The nanobody covered a patch of a DUF3788 family protein from an unclassified Bacteroides where strands presented aromatic and aliphatic side chains and the adjoining loops mixed charged residues with nonpolar ones. All complexes were computer models, so each outcome was a prediction drawn from them rather than a measurement.

Target sequence: MSENVFLSKDVNPTEELIKANLADNYAQLEEIRKFIDDTFGETLEEWKNYGEKIGWLLKKLYKKRNLFFITVCDGYFNVTFVFGDKAVDSIVDSEISPSLKTALMEARKYAEGRGLSIKVEDDIYLPDIKKLLQIKVNN

Starting nanobody: EVQLVESGGGLVQTGGSLRLSCTASGSISSFSSMGWYRQVPGTQYELVAGITSGGSTNYEDSVKGRFTISRDNAKNTLYLQMNSLKPEDTGMYYCAGAIIPTFVESWGQGTQVTVSS

Numbering ran sequentially along each chain, not by an antibody scheme. Each variant carried two edits to the nanobody and was compared with the template, the best design up to that point.

## Variant 1: G50S and T102R

In CDR2, G50 only grazed target A111, while T102 in CDR3 lay against target G115 and hydrogen-bonded through its backbone to target Y110. The variant ranked far lower and was dropped. No reliable pose emerged, so contacts could not explain the result, though arginine may have been too bulky.

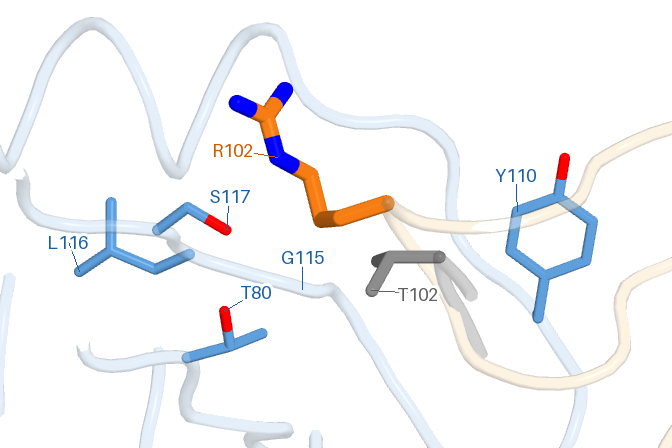
T102R near target Y110 and G115, with the old side chain gray, the new one orange and target residues blue. Throughout, dashed lines are the polar contacts of just the one model drawn; the description keeps to bonds found in a majority of the models.

## Variant 2: G54D and V104G

The binder's G54 had no stable contact, and its V104 rested on target I54. This variant outperformed the template in silico and replaced it. Neither new residue held a contact, but binder S33 gained a hydrogen bond to the target's A111 backbone, and binder I100 moved from target Y50 and F69 to Y110 and E112. Glycine may have let CDR3 resettle, although neither edit was tested alone.

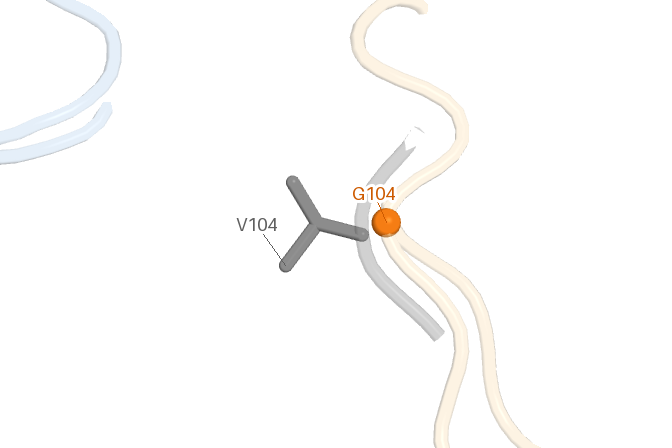
V104G, with the old binder laid onto the new pose and no target residue close enough to draw.

## Variant 3: G50A and F103I

Binder G50 brushed target A111, and binder F103 now sat against target T80, Y110 and G115. The pair ranked lower and was not kept. Alanine packed against target A111 and isoleucine against target I54 and T80, but binder S33 and T52 lost their hold on A111. The added methyl group may have displaced that loop.

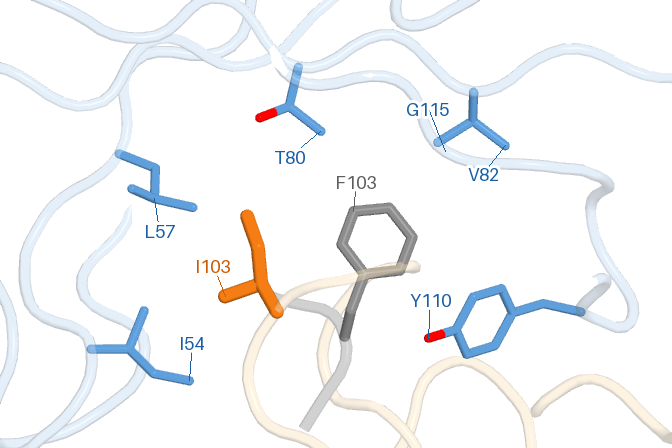
F103I among target I54, T80, Y110 and G115.

## Variant 4: S33E and G50Y

In CDR1, S33 hydrogen-bonded to target E112 and the backbone of target A111, which binder G50 scarcely reached. The variant underperformed by a wide margin in silico. It yielded no dependable pose. Glutamate plausibly repelled target E112, and tyrosine may not have fitted where glycine had been.

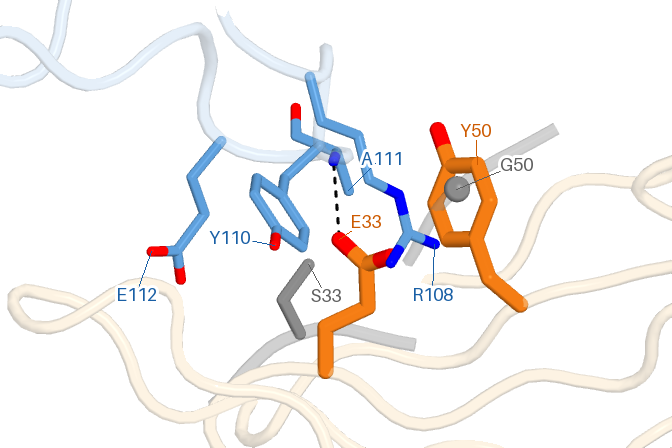
S33E and G50Y near target Y110, A111 and E112.

## Variant 5: A98V and F103I

Binder A98 touched target Y110, and binder F103 touched target T80, Y110 and G115. The variant ranked higher and became the template. In a shifted pose, valine stayed on target Y110 and isoleucine met target I54, L57 and T80. Binder E1, I99 and I100 gained contacts with target K53, I54 and Y50, respectively. The branched side chains probably suited this nonpolar surface, but F103I had also appeared in a lower-ranking variant, so it did not guarantee a gain.

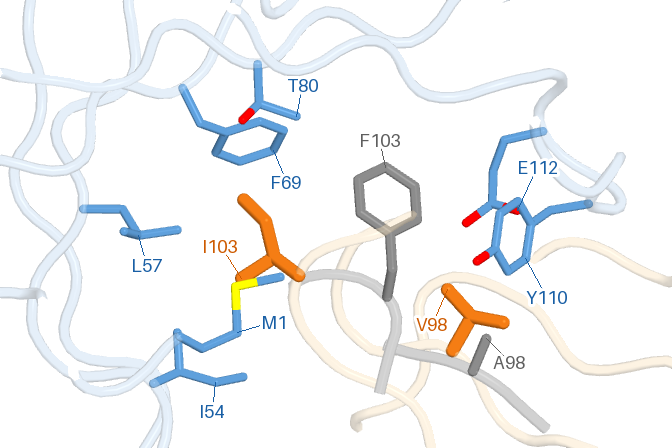
F103I and A98V with target I54, L57, T80 and Y110.

## Variant 6: S32G and T52Y

The binder's S32 hydrogen-bonded to target E112, and its T52 leaned on target A111. Together the edits ranked lower, leaving the template in place. Tyrosine contacted both target residues and bonded to the A111 backbone, but binder N58 lost its own bond there, and glycine hardly reached E112. The new contacts apparently did not repay those losses.

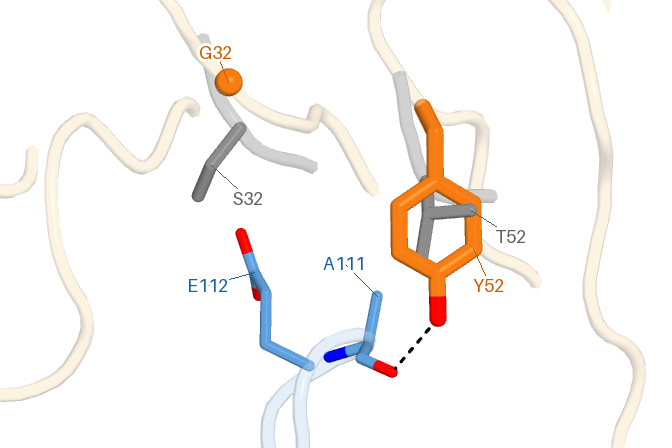
T52Y and S32G beside target A111 and E112.

## Variant 7: T52V and I99H

Binder T52 lay on target A111, and binder I99 on target Y50 and I54. This variant underperformed in silico. Valine preserved the contact with target A111, but histidine kept only target I54, which binder I103 no longer touched. Thinner nonpolar packing was a likely cause, though losing the threonine hydroxyl could also have mattered.

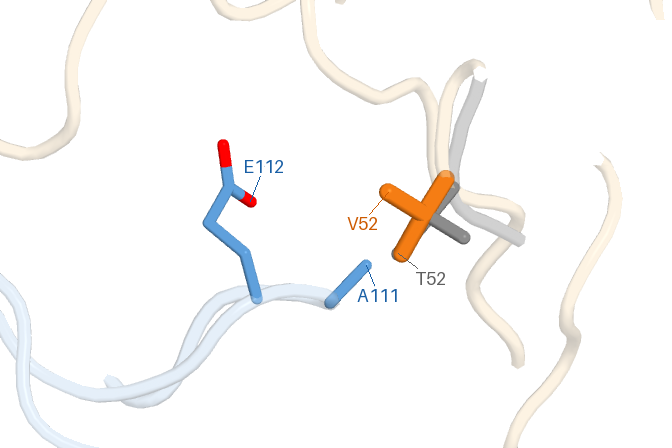
T52V next to target A111 and E112.

## Variant 8: S33L and V98T

Binder S33 both touched and hydrogen-bonded to target E112, while binder V98 pressed on target Y110. The result ranked far below the template. Leucine packed against target A111 and E112 but had no hydroxyl to offer, and binder S32 lost its bond too. Threonine kept target Y110 and added a bond to E112, seemingly a poor substitute for two serines around that carboxylate.

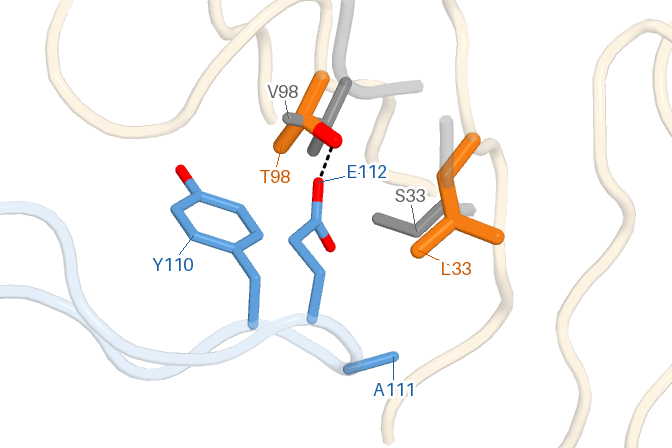
S33L and V98T with target Y110, A111 and E112.

## Variant 9: S33G and I100R

The binder's S33 bonded to target E112, and its I100 lay against target Y50 and F69. In silico, the variant underperformed heavily. Glycine bonded to target E112 through its backbone. Arginine kept both aromatic contacts and hydrogen-bonded to target Y50, but brought its positive charge near target K48 and K59. Repulsion and the missing serine hydroxyl may both have contributed.

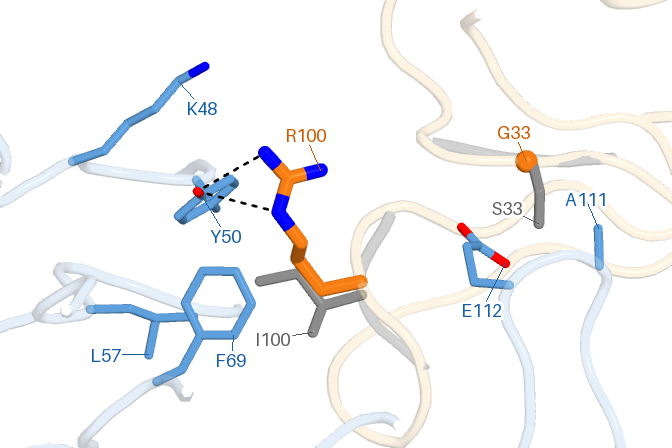
I100R and S33G with target K48, Y50, F69 and E112.

## Variant 10: I51T and I103D

Binder I51 made only glancing contact with target A111, whereas binder I103 nestled among target I54, L57 and T80. The variant ranked lower. Threonine remained peripheral, aspartate retained only target I54, and binder T102 lost its backbone bond to target Y110. A carboxylate is costly to strip of water, which probably made it a poor match for this patch.

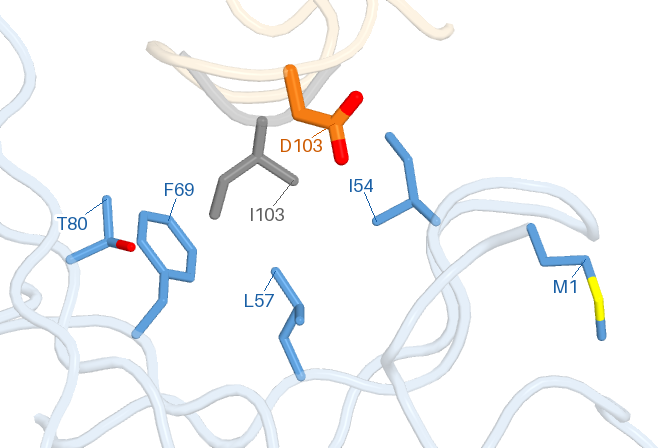
I103D among target I54, L57, F69 and T80.

## Variant 11: I51L and T102V

Binder I51 skimmed target A111, and binder T102 touched target G115 while bonding to target Y110. The variant ranked about level with the template, which was retained. Leucine stayed marginal, while valine kept both of threonine's interactions and added target T80. Because the hydrogen bond came from the backbone, a similarly shaped side chain without a hydroxyl apparently sufficed.

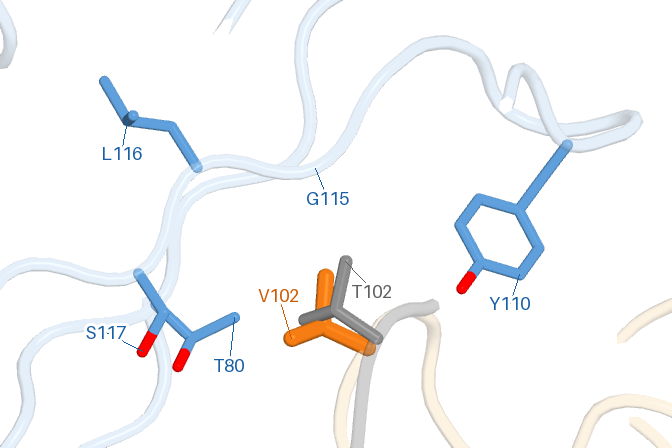
T102V near target T80, Y110 and G115.

## Variant 12: P101A and E105T

In CDR3, P101 fitted against target V82, Y110 and E112. Binder E105 formed a salt bridge with target R108 and both touched and hydrogen-bonded to target Y110. The edited design underperformed in silico. Alanine lost target E112, threonine kept only the packing against Y110, and the backbone bond from binder T102 disappeared. Lost polar contacts and a less rigid loop were both plausible causes.

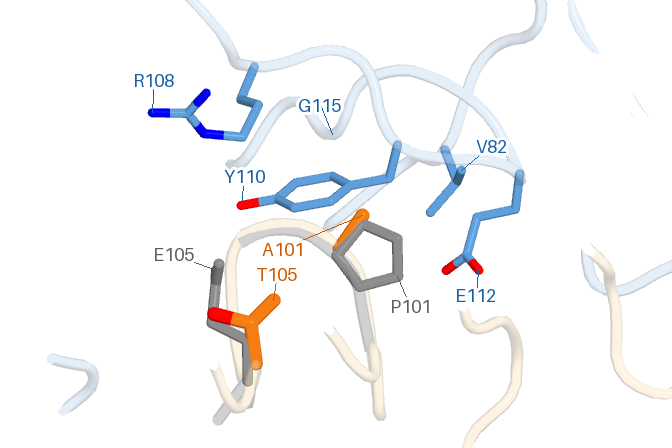
P101A and E105T with target V82, R108, Y110 and E112.

## Variant 13: I100H and T102Y

Binder I100 contacted target Y50 and F69, and binder T102 engaged target Y110 and G115. This pair ranked much lower. Histidine kept both aromatic neighbors and hydrogen-bonded to target Y50, while tyrosine stayed on target G115 but lost the backbone bond to Y110. The large ring may have pushed the backbone out of position.

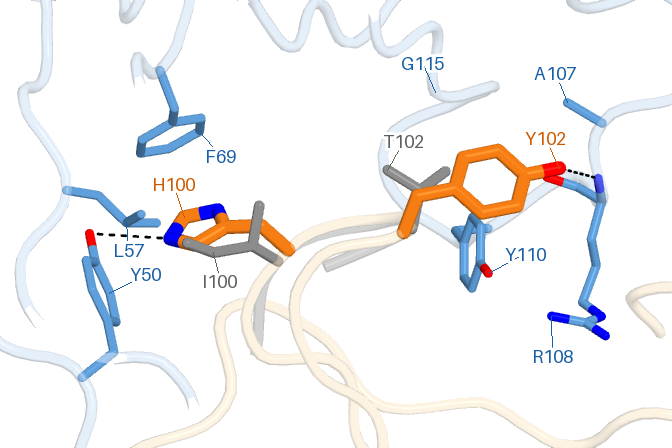
T102Y and I100H with target Y50, F69, Y110 and G115.

## Variant 14: P101I and E105Y

The binder's P101 rested on target V82, Y110 and E112, and its E105 held target R108 and Y110. The variant fell far below the template in rank. Isoleucine kept proline's partners, but tyrosine merely grazed target Y110. The salt bridge and the hydrogen bonds from binder positions 102 and 105 were gone, which likely explained much of the drop.

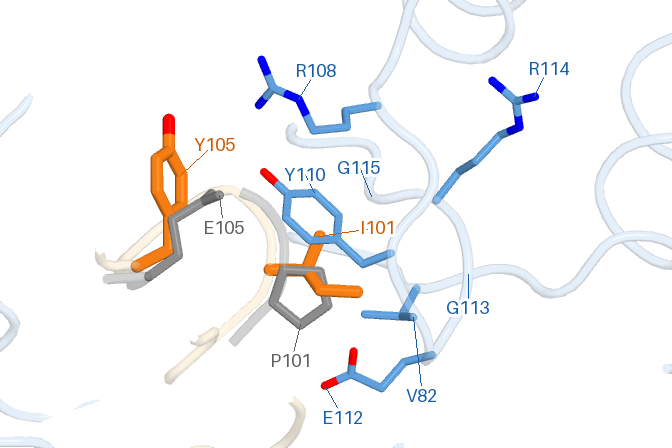
P101I and E105Y beside target V82, R108, Y110 and E112.

## Variant 15: I100L and T102I

Binder I100 sat on target Y50 and F69, while binder T102 met target G115 and bonded to Y110. These edits underperformed in silico. All those interactions survived, with leucine adding target L57 and isoleucine adding target L116. The contacts therefore did not explain the result, although subtle crowding was possible.

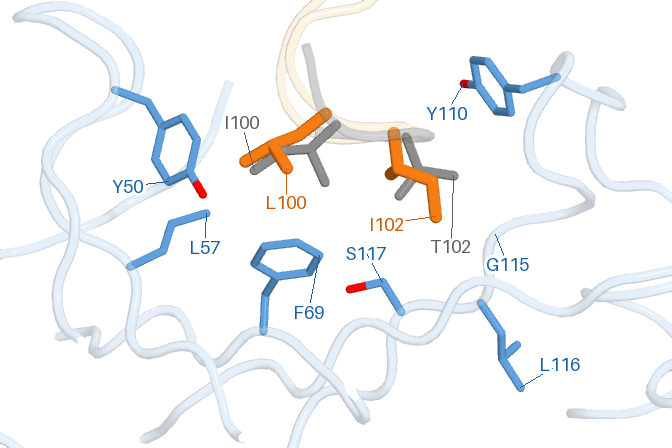
T102I and I100L with target Y50, L57, F69, G115 and L116.

## Variant 16: I100F and P101D

Binder I100 touched target Y50 and F69, and binder P101 touched target V82, Y110 and E112. The variant ranked far lower. Phenylalanine kept the same partners. Aspartate bonded to the target's G115 backbone but left V82 and sat near the negative E112, which lost its bond to binder S33. Charge repulsion was a likely contributor.

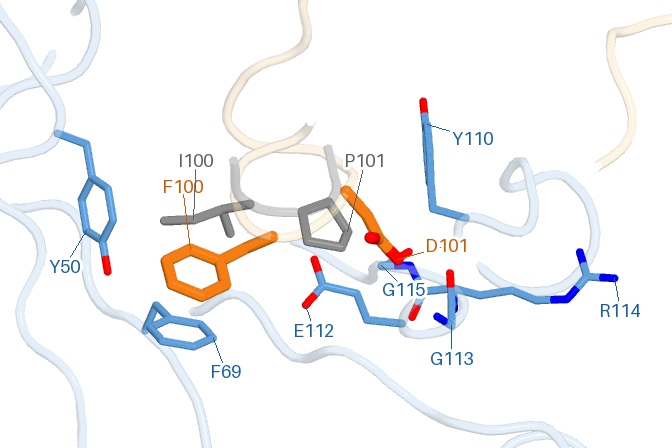
P101D and I100F with target Y50, F69, E112 and G115.

## What the predictions favored

The best design was variant 5, which carried G54D, A98V, F103I and V104G. It ranked far higher than the starting nanobody, and its interface was modelled with confidence.

Final sequence: EVQLVESGGGLVQTGGSLRLSCTASGSISSFSSMGWYRQVPGTQYELVAGITSDGSTNYEDSVKGRFTISRDNAKNTLYLQMNSLKPEDTGMYYCAGVIIPTIGESWGQGTQVTVSS

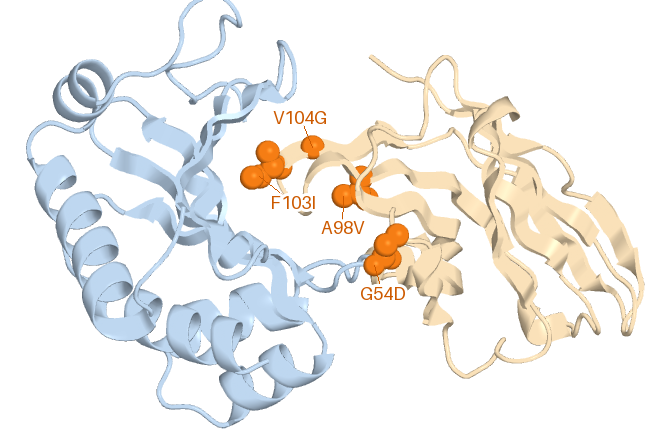
The final complex, with the target pale blue, the binder pale orange and side chains that differ from the start as orange spheres.

The predictions favored a binder that held the target loop from R108 to E112 with polar contacts: serines at binder positions 32 and 33 for target E112, asparagine at 58 for the target's A111 backbone, and glutamate at 105 for target R108 and Y110. Nonpolar CDR3 residues supplied much of the packing, with valine at 98 and proline at 101 against target Y110, and isoleucines at 99, 100 and 103 across target Y50, I54, L57, F69 and T80. Binder position 102 suited a compact threonine or valine that preserved its backbone bond.

Because edits came in pairs, lessons about single positions remained inferences. With that caution, the predictions argued against enlarging binder G50 or T102, replacing its paired serines or E105, and placing charge at binder positions 100, 101 or 103.